# Designing a minibinder against an AbiEii/AbiGii family nucleotidyl transferase

The target was a nucleotidyl transferase of the AbiEii/AbiGii toxin family, from Bacillota.

Target sequence: MPSHVTTITSFAAEKYPNIFSQKETAVLTIDVERTFWEKLTILHKIANFPEGKTLPARYARHLYDVYNLGNSWVKESAFDRKELLEKDVAFKQKFYYAKGAHYETATLSSIELLPREDVLSALQEDYQAMRNMIYGNIPEFEEILEFLEKLQEEIHGLE

Starting binder: GAEDVLMIVLEAMEEFSEAQAETPEEIEKQVEKTLKKDVPIMRKYFTKEEILSELEITEKVLDVLEEIFKGDKFMELEIEFGRELVKELKKVFS

Modelled complex:
């Protein structure tokens, strides 16, 4: 049974403390999970972007980044570590406070991943401009928004 | 915690993306700006051992991002910046 033999090998590797790569992989997984939650705080910042201000160029890529991470193994791994959102927010508030980032509402139950309607046209144009720099299968902008809506609902349900 | 060293690098990568730097010279300039801002914070809150340990792991996080985002030239620029920043931070804290 291939999966049973693989599991035994991994367990035996943990019993031998000089097998550094398994410990390293566990630490790496936690750091990738924090990367996911950190990216979500950026989407929250975009969702709360001040009225009347122009979004910086390349902000649409943050939506694309979360789409890619959320369609990878990283999402389920990060969901198993949901407390990391609070840690990421606490870090940003301590070291990189930004009034316009709305960190006080970046919680599991209240985080906002969808841009407001008044910036969608600008984000769509920004996304179209970046598509020429990305090789492979590129989702439509609407597909990204649908994914983010579902992801937001999933995260609100983790509370 | 020591894992906040990763968050410093990730925040710097976000600032790099906002700066729209693309050339090697622009990357170097953004690295210098980040060092000036973040080295004092890191000296205040973390030991050299904590920093160097987390920078090794940060390089592997960048490897994971590079694999997930293969073919994304904007992410490639952010990762190049991140790798150069880690390299310079290792020099500072060695």
């Amino acid at each position: 049974m291939p999966s049973h033999v693989t599991t035994i090998t991994s367990f035996a590797a943990e019993k031998y403390p000089n097998i550094f790569s398994q410990k390293e992989t566990a630490v790496l997984t936690i750091d990738v999970e924090r990367t996911f939650w950190e990216k979500l705080t950026i989407l929250h910042k975009i969702a709360n972007f001040p009225e009347g201000k122009t979004l910086p160029a390349r902000y649409a890529r943050h939506l694309y980044d979360v789409y890619n991470l959320g369609n990878s193994w990283v999402k389920e791994s990060a969901f198993d570590r949901k407390e990391l959102l609070e840690k990421d927010v606490a870090f940003k508030q301590k070291f990189y406070y930004a009034k316009g980032a709305h960190y006080e509402t970046a919680t599991l139950s209240s985080i906002e991943l969808l841009p407001r309607e008044d910036v969608l046209s600008a984000l769509q144009e920004d996304y179209q401009a970046m598509r020429n720099m990305i090789y492979g299968n590129i989702p439509e902008f609407e597909e990204i928004l649908e994914f983010l809506e579902k992801l937001q609902e999933e995260i609100h349900g983790l509370e | 915690g020591a894992e906040d060293v990763l968050m410093i690098v990730l925040e710097a990568m976000e600032e790099f993306s906002e700066a729209q730097a693309e050339t090697p010279e622009e990357i170097e300039k953004q690295v210098e700006k980040t060092l000036k801002k973040d080295v004092p914070i890191m000296r205040k809150y973390f030991t050299k051992e904590e920093i160097l340990s987390e920078l090794e792991i940060t390089e592997k996080v960048l490897d994971v991002l590079e694999e997930i985002f293969k073919g994304d030239k904007f992410m490639e620029l952010e990762i190049e910046f991140g790798r150069e920043l880690v390299k310079e931070l290792k020099k500072v804290f060695s």

All structures and binding effects described here were predicted by computation, not measured in a laboratory.

## Round 1: Position 69

The first substitution was phenylalanine 69 to histidine, in the binder's third helix, where the ring had rested against the target's Asp65, Asn68 and Leu69.

The variant was predicted to bind much more weakly, and the starting design remained the parent. His69 only grazed Asp65, and the binder shifted on the target. A smaller, more polar ring probably covered this patch poorly.

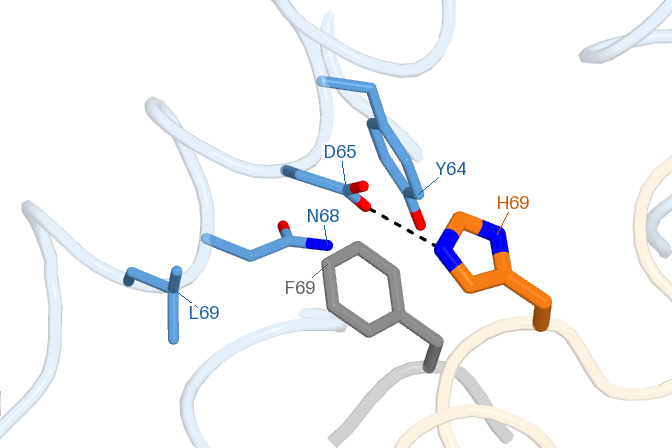
Phenylalanine 69 (old side chain, gray) to histidine (new, orange), with target residues Tyr64, Asp65, Asn68 and Leu69 in blue. Throughout, dashed lines are the polar contacts of just the one model drawn; only those that persist from model to model count as bonds in the text.

## Round 2: Positions 11, 15 and 74

This round combined glutamate 11 to leucine and glutamate 15 to tryptophan, in the first helix, with phenylalanine 74 to tyrosine, in the fourth. Glu11 had formed a salt bridge with the target's Lys92 and touched Tyr96, but lay near the like-charged Glu38. Glu15 had scarcely reached Tyr96, while Phe74 had contacted Arg58, Arg61, Met130 and Met133.

The combination came out ahead in the prediction and became the parent. Leu11 packed against the target's Phe91, Lys92 and Tyr96, Trp15 settled on Tyr96, and Tyr74 kept the old contacts except Arg61. Replacing acids with hydrophobic groups plausibly suited the aromatic patch, though no single substitution could be credited.

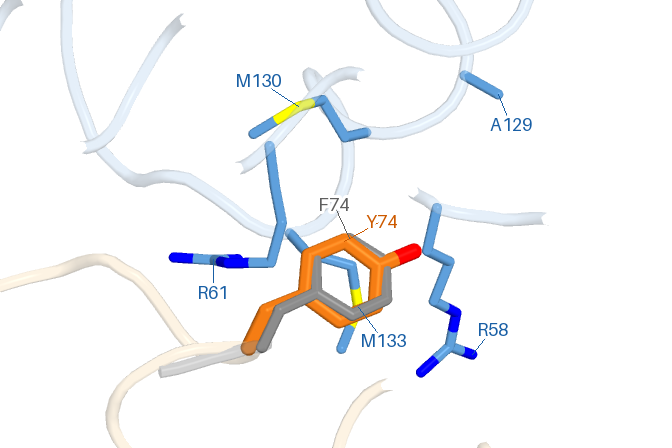
Phenylalanine 74 to tyrosine, with the target's Arg58, Arg61, Met130 and Met133.

## Round 3: Position 6

Leucine 6 to lysine altered a first-helix residue that lay against the target's Asp31.

Predicted binding was far weaker, so the parent stayed. Although Asp31 offered an opposite charge, Lys6 found no stable partner, and the binder moved. Lost nonpolar packing, and perhaps repulsion from the target's nearby Arg34, could account for this.

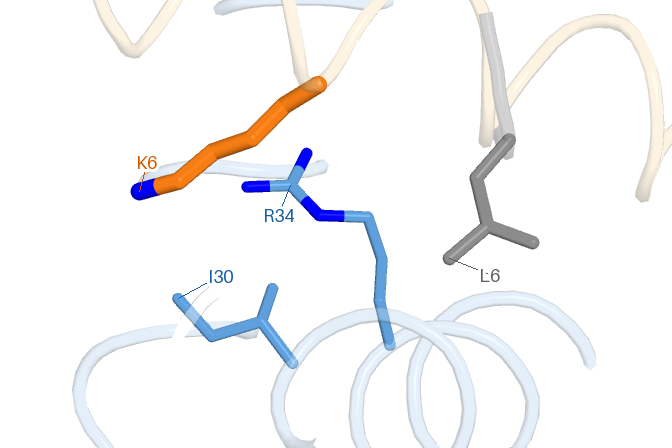
Leucine 6 to lysine near the target's Ile30 and Arg34, with the old binder overlaid on the new pose.

## Round 4: Positions 22, 65 and 78

The substitutions were glutamate 22 to glycine in a loop, leucine 65 to isoleucine in the third helix, and glutamate 78 to aspartate in the fourth. The glutamates had formed salt bridges with the target's Arg58 and Arg61, respectively, and Leu65 had touched Thr35.

This set ranked far worse and was discarded. The complex could not be modelled with confidence, leaving its contacts unknown. Removing one acid and shortening another may have disrupted the arginine pairings, but the individual effects could not be separated.

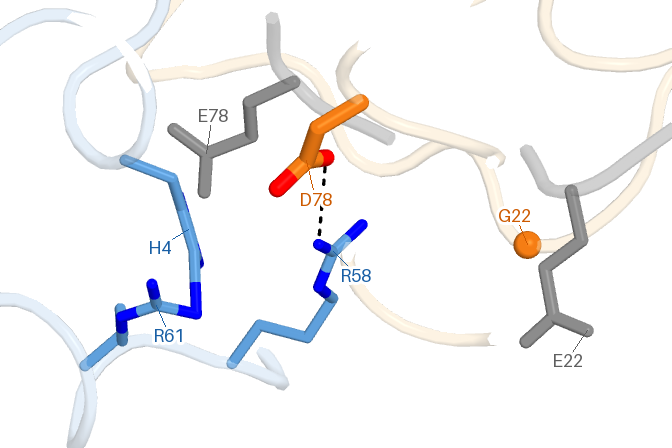
Glutamate 78 to aspartate and glutamate 22 to glycine, with the target's His4, Arg58 and Arg61.

## Round 5: Position 65

Leucine 65 to glutamate put a charge on the binder residue that met the target's Thr35.

The substitution was expected to hurt and was not kept. Glu65 made only glancing contact with Thr35. A carboxylate is costly to shield from water, and it apparently found no compensating partner here.

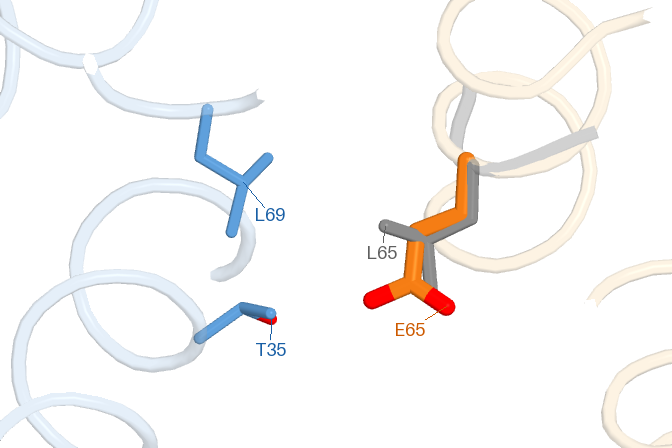
Leucine 65 to glutamate, with the target's Thr35 and Leu69.

## Round 6: Positions 7, 10 and 37

Methionine 7 to isoleucine and leucine 10 to isoleucine, in the first helix, accompanied lysine 37 to glutamate, in the second. On the target, Met7 had touched Arg34, Glu38 and Phe91; Leu10, Thr35; and Lys37, Tyr96.

The prediction was essentially unchanged, and the parent was retained. Ile7 contacted Asp88 and Phe91, Ile10 reached Thr35 and Glu38, and Glu37 lost steady contact. Either each substitution was tolerated or their effects offset one another.

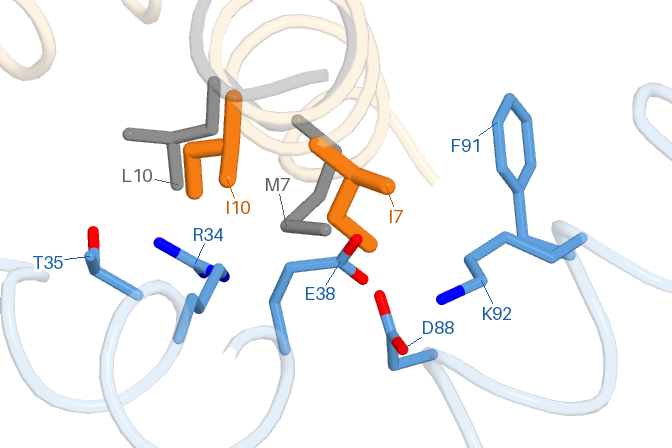
Methionine 7 and leucine 10 to isoleucine, with the target's Arg34, Thr35, Glu38, Asp88 and Phe91.

## Round 7: Position 10

Leucine 10 to alanine shortened the binder side chain that lay on the target's Thr35.

The variant fell far behind in the prediction and was dropped. Ala10 had no lasting contact, and packing was also lost between binder Trp15 and target Tyr96, and between binder Val61 and target Val32. A methyl group was probably too small to fill the space between the proteins.

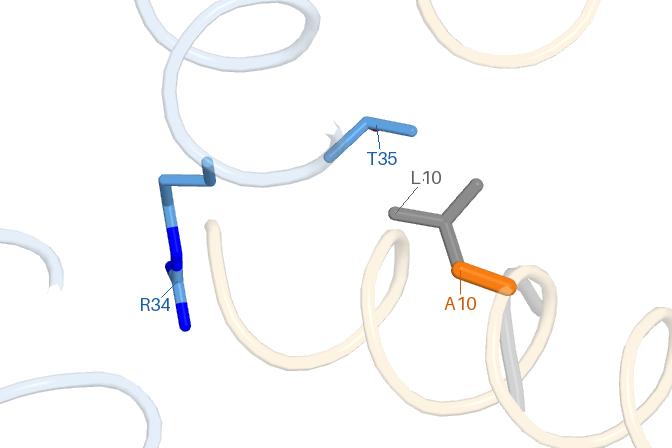
Leucine 10 to alanine, with the target's Arg34 and Thr35.

## Round 8: Position 74

Tyrosine 74 to valine removed the binder ring that had packed against the target's Arg58, Met130 and Met133.

This was expected to hurt considerably, and Tyr74 stayed. Val74 touched Arg61, Met130 and Ile134 instead. Arginine and methionine both pack well against aromatic faces, which a short, branched side chain presumably could not imitate.

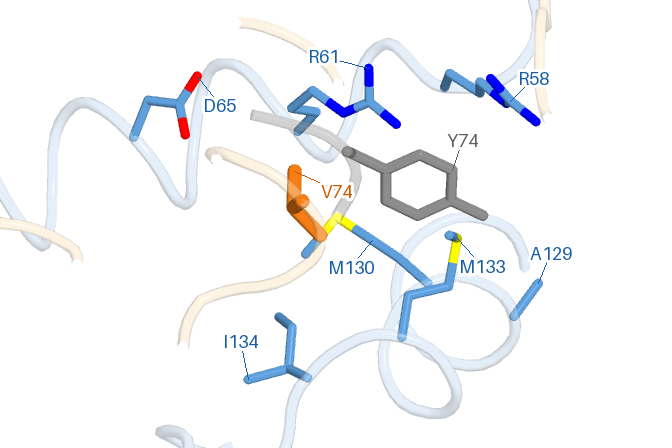
Tyrosine 74 to valine, with target residues including Arg58, Arg61, Met130, Met133 and Ile134.

## Round 9: Position 38

In the binder's second helix, aspartate 38 to phenylalanine replaced a hydrogen-bond partner of the target's Tyr96.

The variant was predicted to bind more tightly and became the parent. Phe38 packed against Tyr96, while the binder's Glu14 gained salt bridges with the target's Lys45 and Lys92. Ring contact may have been worth more than a hydrogen bond for which water competes, although the neighboring adjustments could also have contributed.

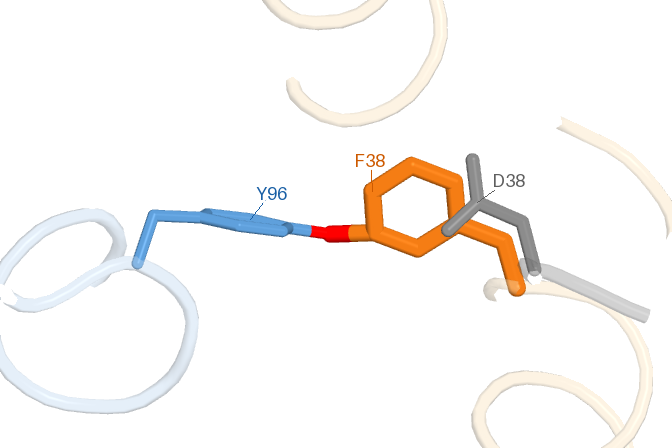
Aspartate 38 to phenylalanine, with the target's Tyr96.

## Round 10: Position 20

Glutamine 20 to methionine changed a binder loop residue that rested on the target's Arg58.

The design ranked much worse and was set aside. Met20 still touched Arg58 and added Ala57, so its own contacts did not explain the drop. The glutamine amide may have offered hydrogen bonding that methionine could not.

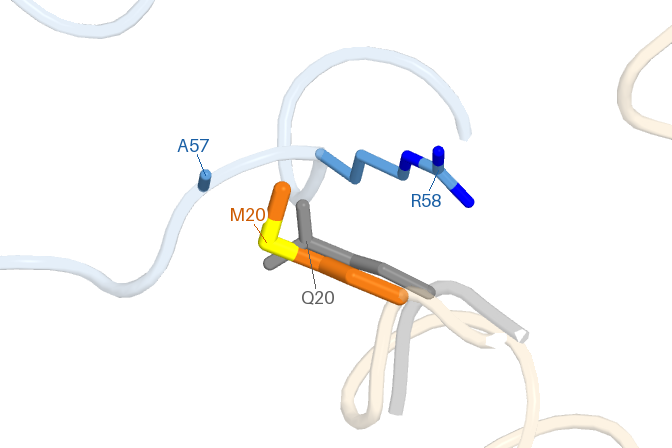
Glutamine 20 to methionine, with the target's Ala57 and Arg58.

## Round 11: Position 10

Leucine 10 to valine trimmed a binder residue that, in this parent, contacted the target's Arg34, Thr35 and Glu38.

The two designs came out about level in the prediction, and leucine was kept. Val10 touched only Glu38. Taken with the alanine result, this suggested that the position needed some nonpolar bulk more than a particular contact with Thr35.

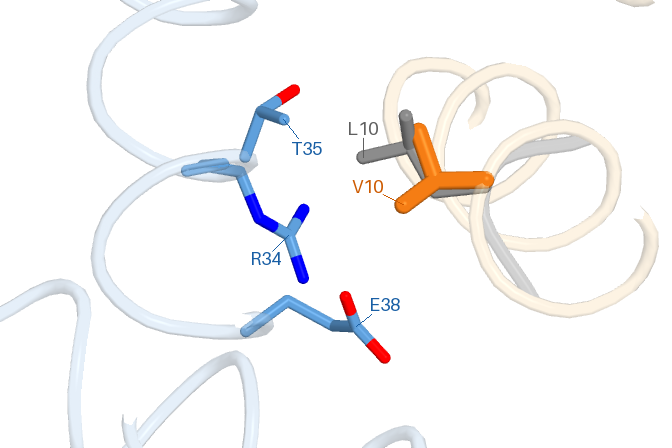
Leucine 10 to valine, with the target's Arg34, Thr35 and Glu38.

## Round 12: Position 14

Glutamate 14 to lysine reversed a charge in the binder's first helix. Glu14 had touched the target's Ile42 and formed salt bridges with Lys45 and Lys92, while lying close to the acidic Glu38.

Much weaker binding was predicted, and the parent stood. Lys14 packed against Ile42 and His62, but lost the salt bridges and sat near the like-charged Lys45. The target's lysines apparently mattered more here than its glutamate.

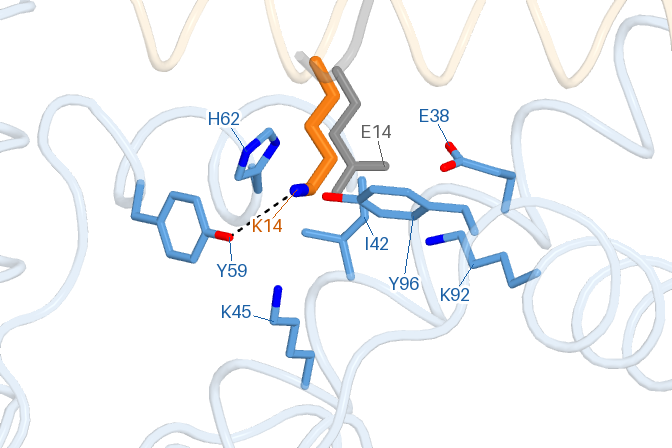
Glutamate 14 to lysine, with target residues including Glu38, Ile42, Lys45, His62 and Lys92.

## Round 13: Position 74

Tyrosine 74 to leucine placed an aliphatic side chain where the binder's ring had met the target's Arg58, Met130 and Met133.

Leucine ranked worse and was not adopted. It preserved those contacts and added Arg61, so the contacts alone did not explain the loss. Together with valine's larger setback against an earlier parent, this suggested that bulk helped but a flat aromatic face fitted best.

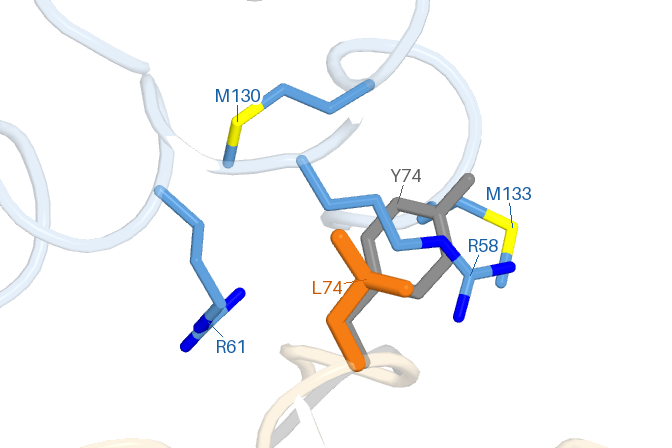
Tyrosine 74 to leucine, with the target's Arg58, Arg61, Met130 and Met133.

## Round 14: Position 60

Lysine 60 to leucine changed a third-helix residue that had touched the target's Phe20 and formed a salt bridge with Glu24.

The substitution was expected to help, and it was carried forward. Leu60 packed against the target's Tyr16 and Leu28, while the binder's Ile57 and Val64 gained contacts with Val27 and Phe11, respectively. Closer packing on this hydrophobic surface probably outweighed the lost ion pair.

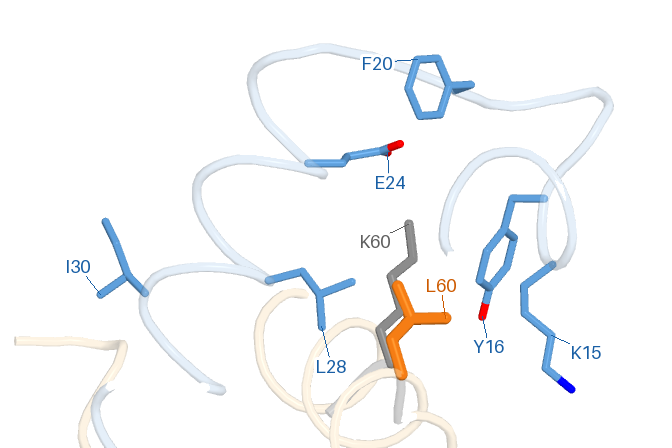
Lysine 60 to leucine, with target residues including Tyr16, Phe20, Glu24 and Leu28.

## Round 15: Position 65

Leucine 65 to glutamate was tried in the new parent, where the leucine still lay on the target's Thr35.

It again came out behind in the prediction, and Leu65 remained. Glu65 brushed the target's Thr35 and Lys39 without forming a salt bridge. A nearby lysine was seemingly not enough to pay for the added charge.

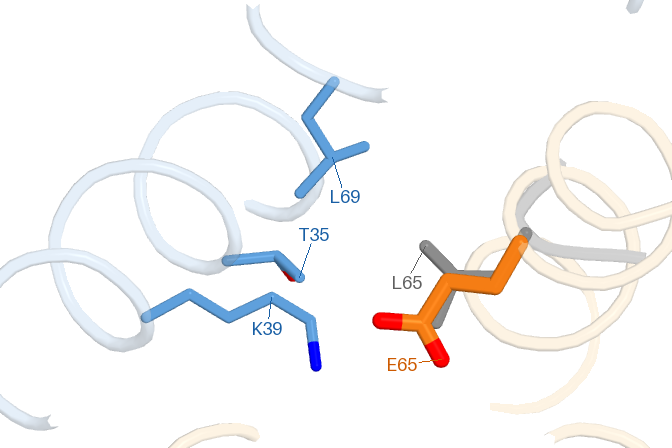
Leucine 65 to glutamate, with the target's Thr35, Lys39 and Leu69.

## Round 16: Position 64

Valine 64 to isoleucine enlarged a third-helix residue that contacted the target's Phe11, Val32 and Trp73.

Predicted binding was about the same, so the parent was kept. Ile64 retained Phe11 and Trp73 and exchanged Val32 for the target's Ile8 and Leu28. The patch seemed to accommodate either branched side chain.

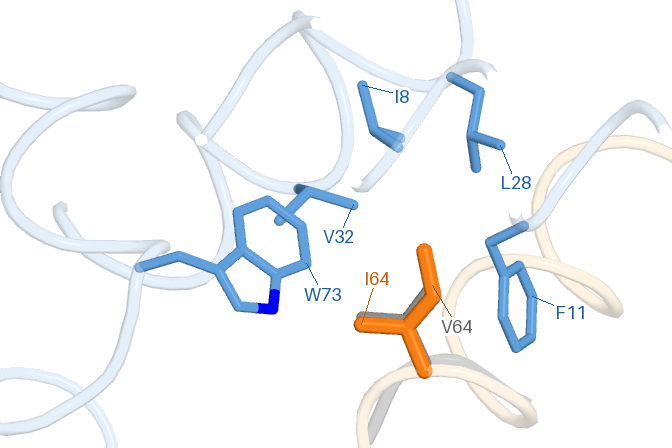
Valine 64 to isoleucine, with the target's Ile8, Phe11, Leu28, Val32 and Trp73.

## Round 17: Position 6

Leucine 6 to phenylalanine introduced a ring at the binder position facing the target's Asp31.

This variant was predicted to bind more tightly and replaced the parent. Phe6 still packed against Asp31, while the binder's Leu11 gained contacts with the target's Glu38, Phe91 and Lys92. Some contacts elsewhere were lost, including Leu65's with the target's Thr35. The larger nonpolar group may have seated the first helix better, consistent with lysine's poor showing here.

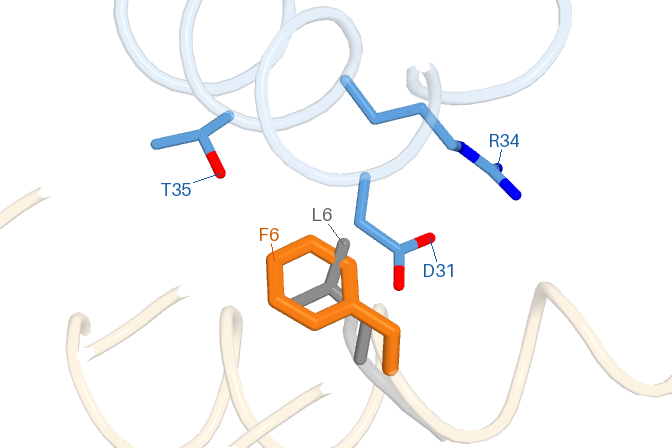
Leucine 6 to phenylalanine, with the target's Asp31, Arg34 and Thr35.

## The resulting design

The design from round 17 was the best overall. It ranked far better than the start, with a confidently predicted interface, and carried the new residues Phe6, Leu11, Trp15, Phe38, Leu60 and Tyr74.

Final binder: GAEDVFMIVLLAMEWFSEAQAETPEEIEKQVEKTLKKFVPIMRKYFTKEEILSELEITELVLDVLEEIFKGDKYMELEIEFGRELVKELKKVFS

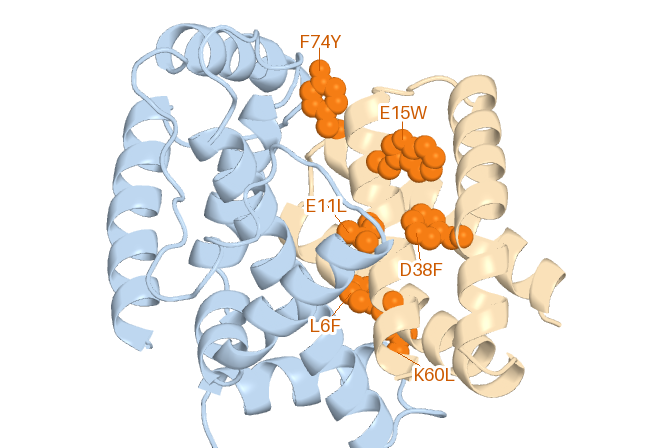
The final complex, with the target in pale blue, the binder in pale orange and the substituted side chains as orange spheres.

## What the predictions favored

Along the binder's first helix, the predictions favored phenylalanine at position 6, against the target's Asp31, and a nonpolar residue of at least valine's size at position 10. Leu11 and Trp15 covered the target's aromatic patch around Phe91 and Tyr96, though they were tested only together and alongside Tyr74. Phenylalanine was also preferred to aspartate at binder position 38, but its contact with Tyr96 did not persist in the final model.

In the third helix, leucine at 60 and valine or isoleucine at 64 suited the target's hydrophobic surface around Phe11, Tyr16, Leu28 and Trp73, and leucine was preferred to glutamate at 65. Phenylalanine was favored at binder position 69, against the target's Asp65, Asn68 and Leu69, as was an aromatic ring at 74, against Arg58, Met130 and Met133.

Certain polar residues were also worth keeping: the binder's Glu14, near the target's Lys45 and Lys92, and Gln20, which in the final model hydrogen-bonded to the backbone of the target's Ala57. Binder Glu22 and Glu78 paired with the target's Arg58 and Arg61, although neither was tested alone.

The predictions argued against unpaired charges at binder positions 6 and 65, a positive charge at 14, alanine at 10, methionine at 20, histidine at 69, and valine or leucine at 74.